# Mutating a nanobody against a TPR-repeat protein

The target was a TPR-repeat protein from the Parcubacteria group, possibly a single domain of it: MEHESTKEAIALNDKGNALYQLGNYQEAIKAYNEALKIDPKSVIVLNNKGNALRRMCCYMEMLEVCVEVINIDENNETARRNMAIAMPHLT

The starting nanobody was: EVQLVESGGGLVQAGGSLRLSCVASGIELDNRIHAWYRQPPGNERDWVATIGRTTPELADSVKGRFTVSRDNAKNTLYLQMNSLEPEDTATYYCWDFDYKIWGQGTLVTVSS

The predicted pose of the binder on its target:
Amino acid sequence: MEHESTKEAIALNDKGNALYQLGNYQEAIKAYNEALKIDPKSVIVLNNKGNALRRMCCYMEMLEVCVEVINIDENNETARRNMAIAMPHLT
Amino acid sequence: EVQLVESGGGLVQAGGSLRLSCVASGIELDNRIHAWYRQPPGNERDWVATIGRTTPELADSVKGRFTVSRDNAKNTLYLQMNSLEPEDTATYYCWDFDYKIWGQGTLVTVSS
């Protein structure tokens, strides 16, 4: 059961990554959100969603994703760096 | 009512130091995310520092000169500013992530 849910979340994350590489960032985020419904604490998927939000210049939403990662993994270097990227754009 | 109130600004000579305070009311700081920004005269608001659950982050322009800290017993954020330069002249604001609110600001003027 855990293996089946893990496989499904990975597949949805892979779909998101493929859409991201095509530049379809809104659709990538939808796929990542579906993956997160299955695995809400996936740091990998959350960080991928954050990258898509950055590409769309959605910095407040990007920061919210970074905070979610930090709440799961306080020492996550990717999220800390992404927060530092987002903060200068908030006004 | 949730409020952030900055204080400690003033006129200081280049090379000097100031400590700014941001007192929160209506919320508890705990380990929640807060930031310092500054707005130089005639310019856009710039990020200065972030404090929260992780090690504080500072903008490259202030690293080694500024530090940020928090005293939860006093519900107060601090920005310690050392080795001040005229380019540090700005109105300094604190910011709360959860409520998306700003303080009213405190003016720092650094003279040559």

The site was largely helical, with hydrophobic target residues (Met60, Leu63, Val67, Ile70, Met87) flanked by charged ones (Glu64, Glu74, Arg80). The binder's CDR3 lay over the Met60 end, CDR2 reached Glu74 and Arg80, and framework residues Tyr37 and Trp47 met target Met87. Numbering is sequential along each chain rather than by an antibody scheme.

All structures and binding outcomes here were computed, and none was measured. Each round mutated the best binder so far, called the template, and was compared with it.

## Round 1: p.Gly52Val and p.Thr55Met

Provided both mutations were present, the binder's predicted hold stayed about the same, and the template was kept. In CDR2, Val52 reached target Ile70 and Met83, where glycine had made no steady contact. Met55 lay against target Ile70 and Arg80, whereas threonine had only grazed Arg80. However, binder Arg53 lost its salt bridge to target Glu74, and both it and Thr54 left Ile70, perhaps cancelling the gains.

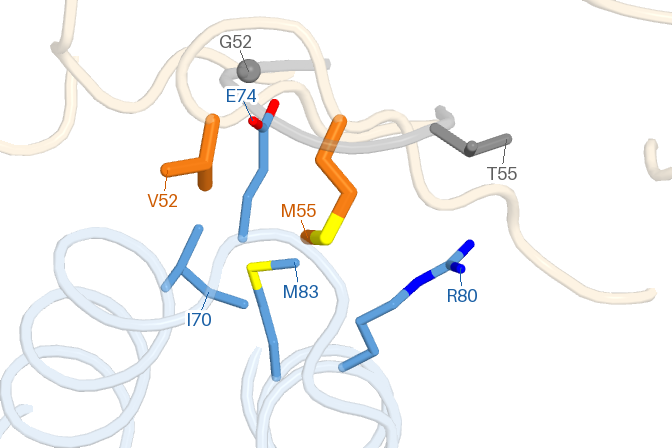
p.Gly52Val and p.Thr55Met near target Ile70, Glu74, Arg80 and Met83, with old side chains gray, new ones orange and target residues blue. Only one of the repeated predictions is pictured each time, with dashes for its possible hydrogen bonds; the text follows the consensus of the predictions, so the two can differ.

## Round 2: p.Ile33Val, p.Thr50Leu and p.Leu58Tyr

Predicted affinity improved over the template, and all three mutations were carried forward. Val33 in CDR1 kept isoleucine's contact with target Val67 and added Met83. Leu50 in CDR2 spanned target Met83 and Met87, where threonine had reached only Met87. Neither residue at 58 made steady contact. Better hydrophobic cover of the methionines plausibly helped, as might a new hydrogen bond from binder Arg53 to target Asn71.

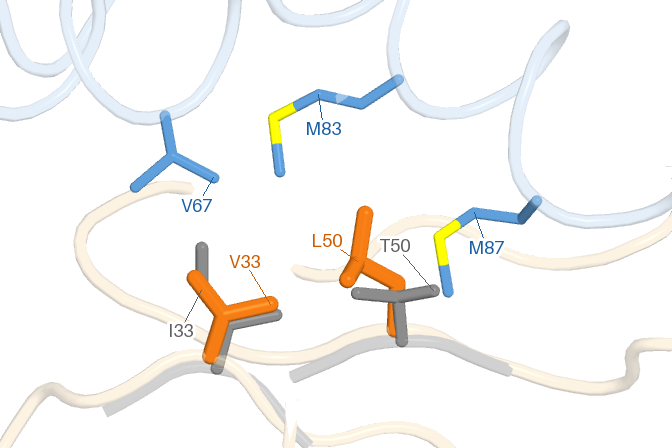
p.Ile33Val and p.Thr50Leu with target Val67, Met83 and Met87.

## Round 3: p.Thr55Met and p.Phe97Met

These mutations left the nanobody a stronger predicted binder, and it became the template. Met55 rested against target Arg80. In CDR3, Met97 kept phenylalanine's contacts with target Leu63, Glu64 and Val67 and added Met60, perhaps because a flexible chain followed the helix better. Binder Arg32 gained a salt bridge to target Glu64, while Val33 shifted onto target Met87 and the hydrogen bond to Asn71 disappeared.

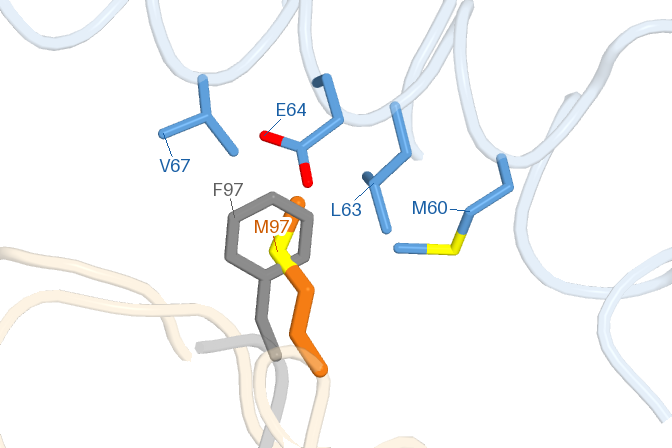
p.Phe97Met with target Met60, Leu63, Glu64 and Val67.

## Round 4: p.Leu50Phe and p.Thr54Leu

This pair pushed predicted binding sharply downward and was discarded. Phe50 added target Ala84 to leucine's contacts, and Leu54 lay against target Ile70, Glu74 and Arg80, where threonine had only brushed Glu74. Yet binder Arg32 lost its salt bridge and Met97 left target Met60. The added bulk may have displaced the binder.

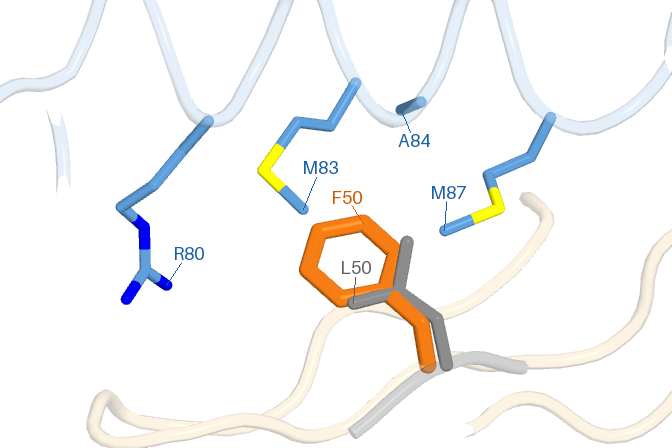
p.Leu50Phe with target Arg80, Met83, Ala84 and Met87.

## Round 5: p.Val33Ser and p.Ala35Tyr

These CDR1 changes greatly loosened the predicted grip and were dropped. No reliable binding pose emerged, so explanations are tentative. Val33 had lain against target Met87 and Ala35 just beside it; serine removed hydrophobic surface, and tyrosine may not have fitted.

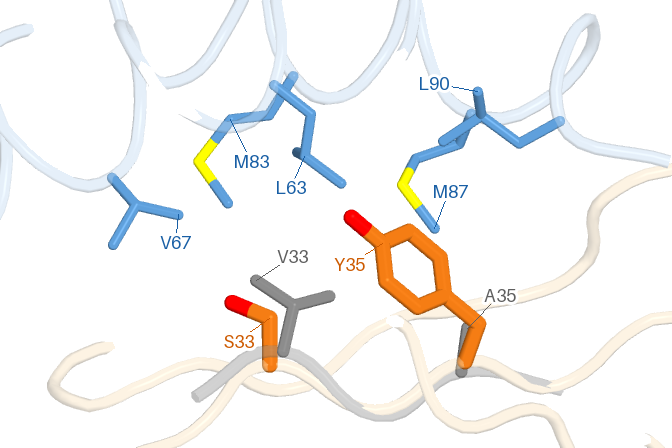
p.Val33Ser and p.Ala35Tyr, overlaid on the template's pose, near target Leu63, Val67, Met83, Met87 and Leu90.

## Round 6: p.Leu50Thr and p.Met55Val

With these mutations, predicted affinity fell, so the template stood. Thr50 retained target Met87 but lost Met83, and Val55 no longer reached target Arg80. Both shorter side chains apparently gave up useful packing, and binder Arg32 also lost its salt bridge.

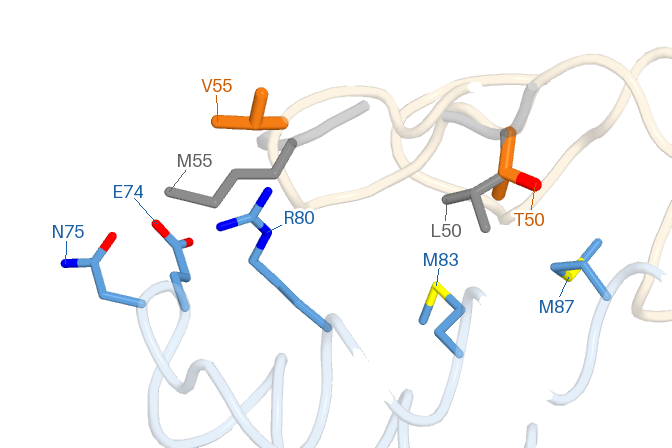
p.Leu50Thr and p.Met55Val with target Glu74, Asn75, Arg80, Met83 and Met87.

## Round 7: p.Leu50Ile and p.Glu57Asp

With both present, the predicted hold loosened greatly, and neither was kept. Ile50 retained both target methionines and added Leu63. In CDR2, Asp57 preserved the salt bridge to target Arg80 but traded packing there for Met83. Binder Arg32 lost target Glu64, and Val33 left Met87. These shifts did not readily explain so large a drop.

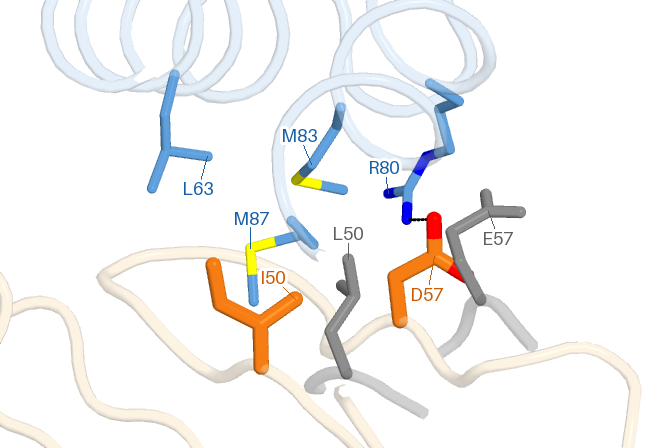
p.Leu50Ile and p.Glu57Asp with target Leu63, Arg80, Met83 and Met87.

## Round 8: p.Arg32Ile, p.Leu50Val and p.Arg53Tyr

Predicted affinity diminished versus the template, which was retained. Ile32 in CDR1 could not replace arginine's salt bridge to target Glu64, a plausible cost. Val50 still touched target Met83 and Met87, and Tyr53 lay against target Val67 and Asn71, where arginine had only skimmed Asn71.

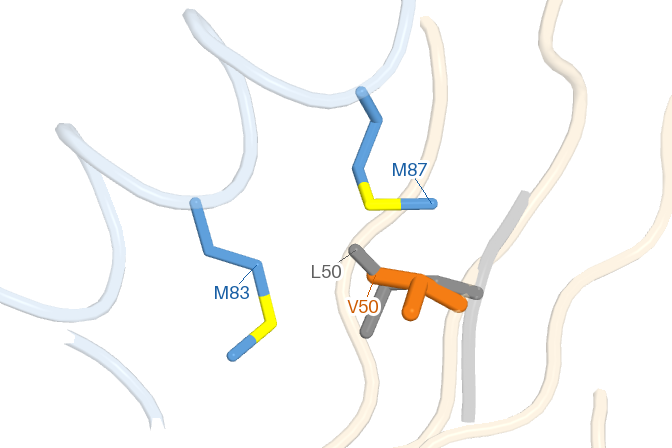
p.Leu50Val with target Met83 and Met87.

## Round 9: p.Gly52Val and p.Lys100Gln

This pair left the nanobody a stronger predicted binder and formed the new template. Val52 again filled space against target Ile70 and Met83, and binder Thr54 now hydrogen-bonded to target Glu74 through both backbone and side chain. In CDR3, Gln100 touched target Met60 as lysine had. The contacts pointed to Val52, but it was never tested alone, and round 1 suggested that its value depended on context.

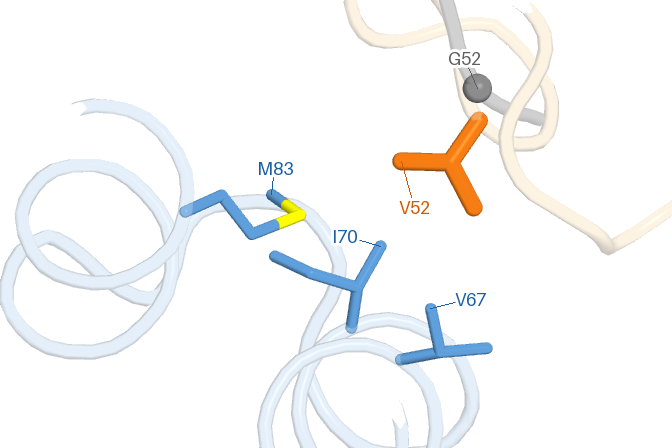
p.Gly52Val with target Val67, Ile70 and Met83.

## Round 10: p.Arg32Tyr, p.Met55Asn and p.Trp95Leu

These mutations drove predicted binding far downward and were discarded. Tyr32 exchanged the salt bridge to target Glu64 for contact with Val67. Asn55 stayed against target Arg80 and hydrogen-bonded to Glu74, where methionine had packed. In CDR3, Trp95 had covered target Met60, Leu63 and Met87, but leucine made no steady contact. Losing that broad ring probably mattered.

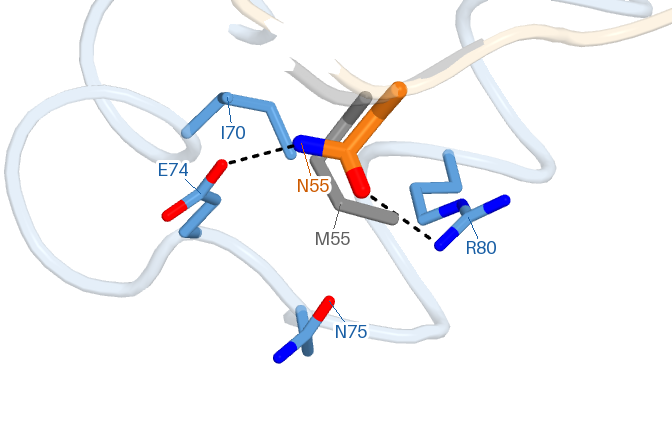
p.Met55Asn with target Ile70, Glu74, Asn75 and Arg80.

## Round 11: p.Asn31Gly and p.Gln100Arg

The binder was altered at both positions, but its predicted grip stayed much as it was, and so did the template. Gly31 in CDR1, like asparagine, only grazed target Val67 and Asn71. Arg100 touched target Met60 as glutamine had, suggesting that charge mattered little there.

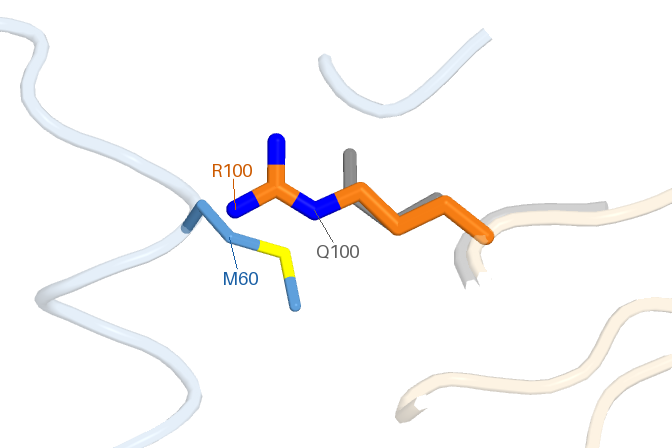
p.Gln100Arg with target Met60.

## Round 12: p.Leu50Gln and p.Glu57Asp

With this pair, predicted affinity fell steeply, and it was dropped. Gln50 lost target Met83 and put a polar amide against Met87, probably a poor match. Asp57 kept the salt bridge to target Arg80, though its shorter reach may also have contributed.

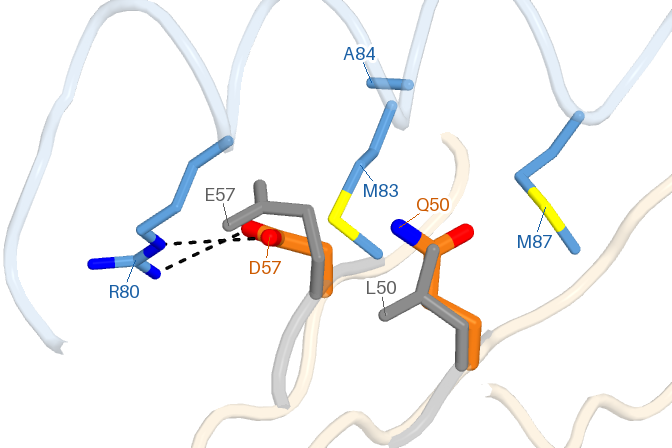
p.Leu50Gln and p.Glu57Asp with target Arg80, Met83, Ala84 and Met87.

## Round 13: p.Arg32Lys and p.Glu57Asp

When both were present, the predicted hold loosened, so the template stood. Each kept its charge yet lost its salt bridge: Lys32 no longer met target Glu64, and Asp57 only brushed target Arg80 and Ala84. Side-chain length and shape apparently mattered as well as charge.

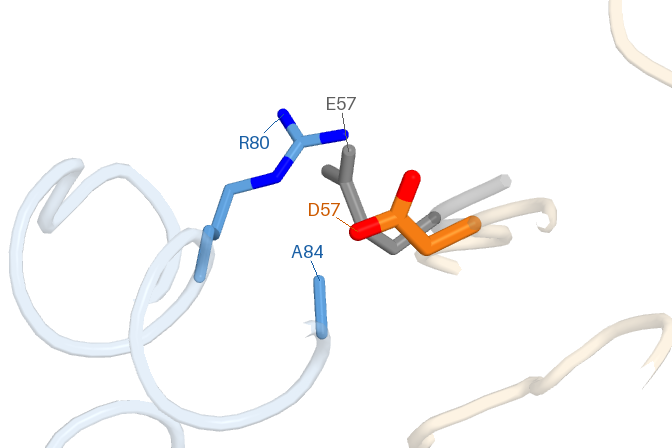
p.Glu57Asp with target Arg80 and Ala84.

## Round 14: p.Thr54Gln and p.Gln100Tyr

Predicted affinity remained near that of the template, which was kept. Gln54 gave up threonine's hydrogen bonds to target Glu74. Tyr100 retained target Met60, reached Leu90 and hydrogen-bonded to its backbone. The loss and gain may have balanced, or both may have been minor.

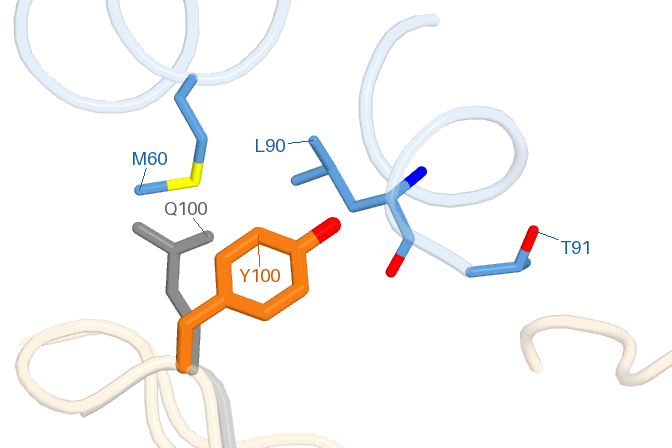
p.Gln100Tyr with target Met60, Leu90 and Thr91.

## Round 15: p.Ala35Leu and p.Arg53Ser

These mutations left the nanobody a far weaker predicted binder and were discarded. No pose could be trusted. Arg53 had rested on target Asn71, a contact serine might not reach. As in round 5, enlarging Ala35 beside target Met87 accompanied the uncertain pose, suggesting crowding.

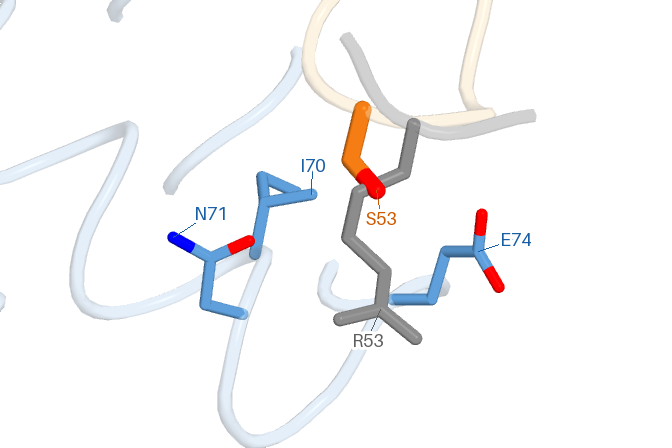
p.Arg53Ser, overlaid on the template's pose, near target Ile70, Asn71 and Glu74.

## Round 16: p.Val33Ala, p.Leu50His and p.Arg53Gly

This set pushed predicted binding steeply downward and was dropped. Ala33 lost valine's packing on target Leu63 and Met87. His50 still touched target Met83 and Met87, but with a polar ring. Gly53 left target Asn71, and binder Thr54 lost its hydrogen bonds to Glu74. Poorer hydrophobic cover plausibly contributed.

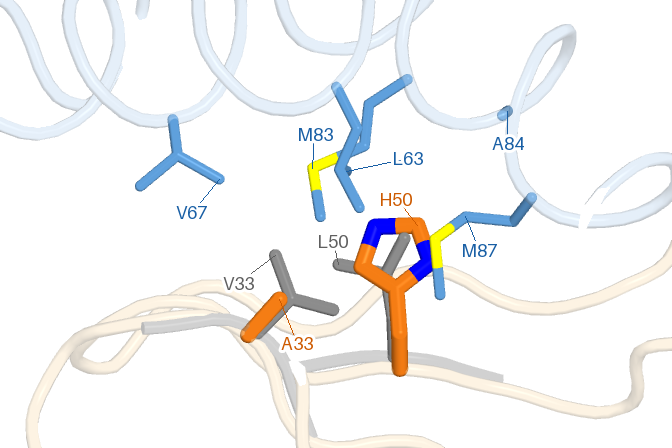
p.Val33Ala and p.Leu50His with target Leu63, Val67, Met83, Ala84 and Met87.

## The resulting design

The round 9 template was the best overall, with a confidently modelled interface and far better predicted binding than the start. It carried p.Ile33Val, p.Thr50Leu, p.Gly52Val, p.Thr55Met, p.Leu58Tyr, p.Phe97Met and p.Lys100Gln.

Its sequence was: EVQLVESGGGLVQAGGSLRLSCVASGIELDNRVHAWYRQPPGNERDWVALIVRTMPEYADSVKGRFTVSRDNAKNTLYLQMNSLEPEDTATYYCWDMDYQIWGQGTLVTVSS

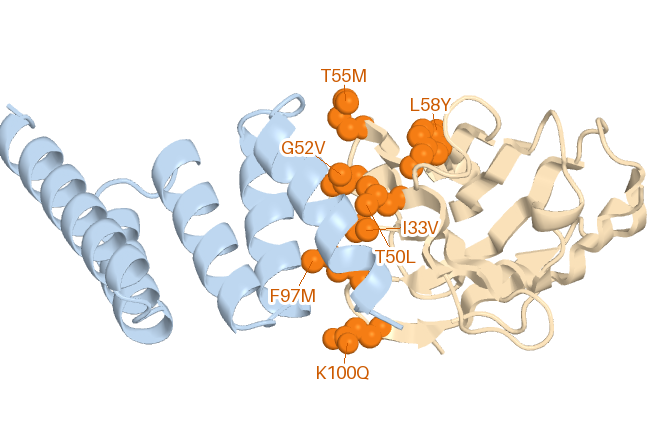
The whole final complex, with the target pale blue, the binder pale orange and side chains differing from the start as orange spheres.

## What this target wants from a binder

Because mutations always came in groups, individual preferences remain inferences. The predictions favored close hydrophobic cover of target Leu63, Met83 and Met87 by binder Val33, Leu50 and Trp95, supported by the unchanged framework aromatics Tyr37 and Trp47. Binder Val52 extended that cover to target Ile70, and flexible Met97 to Val67.

Around this core, they favored long side chains: binder Arg32 pairing with target Glu64, and binder Glu57 and Met55 meeting target Arg80. Binder positions 31 and 100 appeared tolerant.

The predictions disfavored designs that enlarged binder Ala35, shrank Val33 or Trp95, replaced Arg32 or Arg53, or shortened Glu57. Every design that replaced Leu50 also fared worse, even with another hydrophobic residue, suggesting that the target's methionines call for a particular shape as well as a nonpolar surface.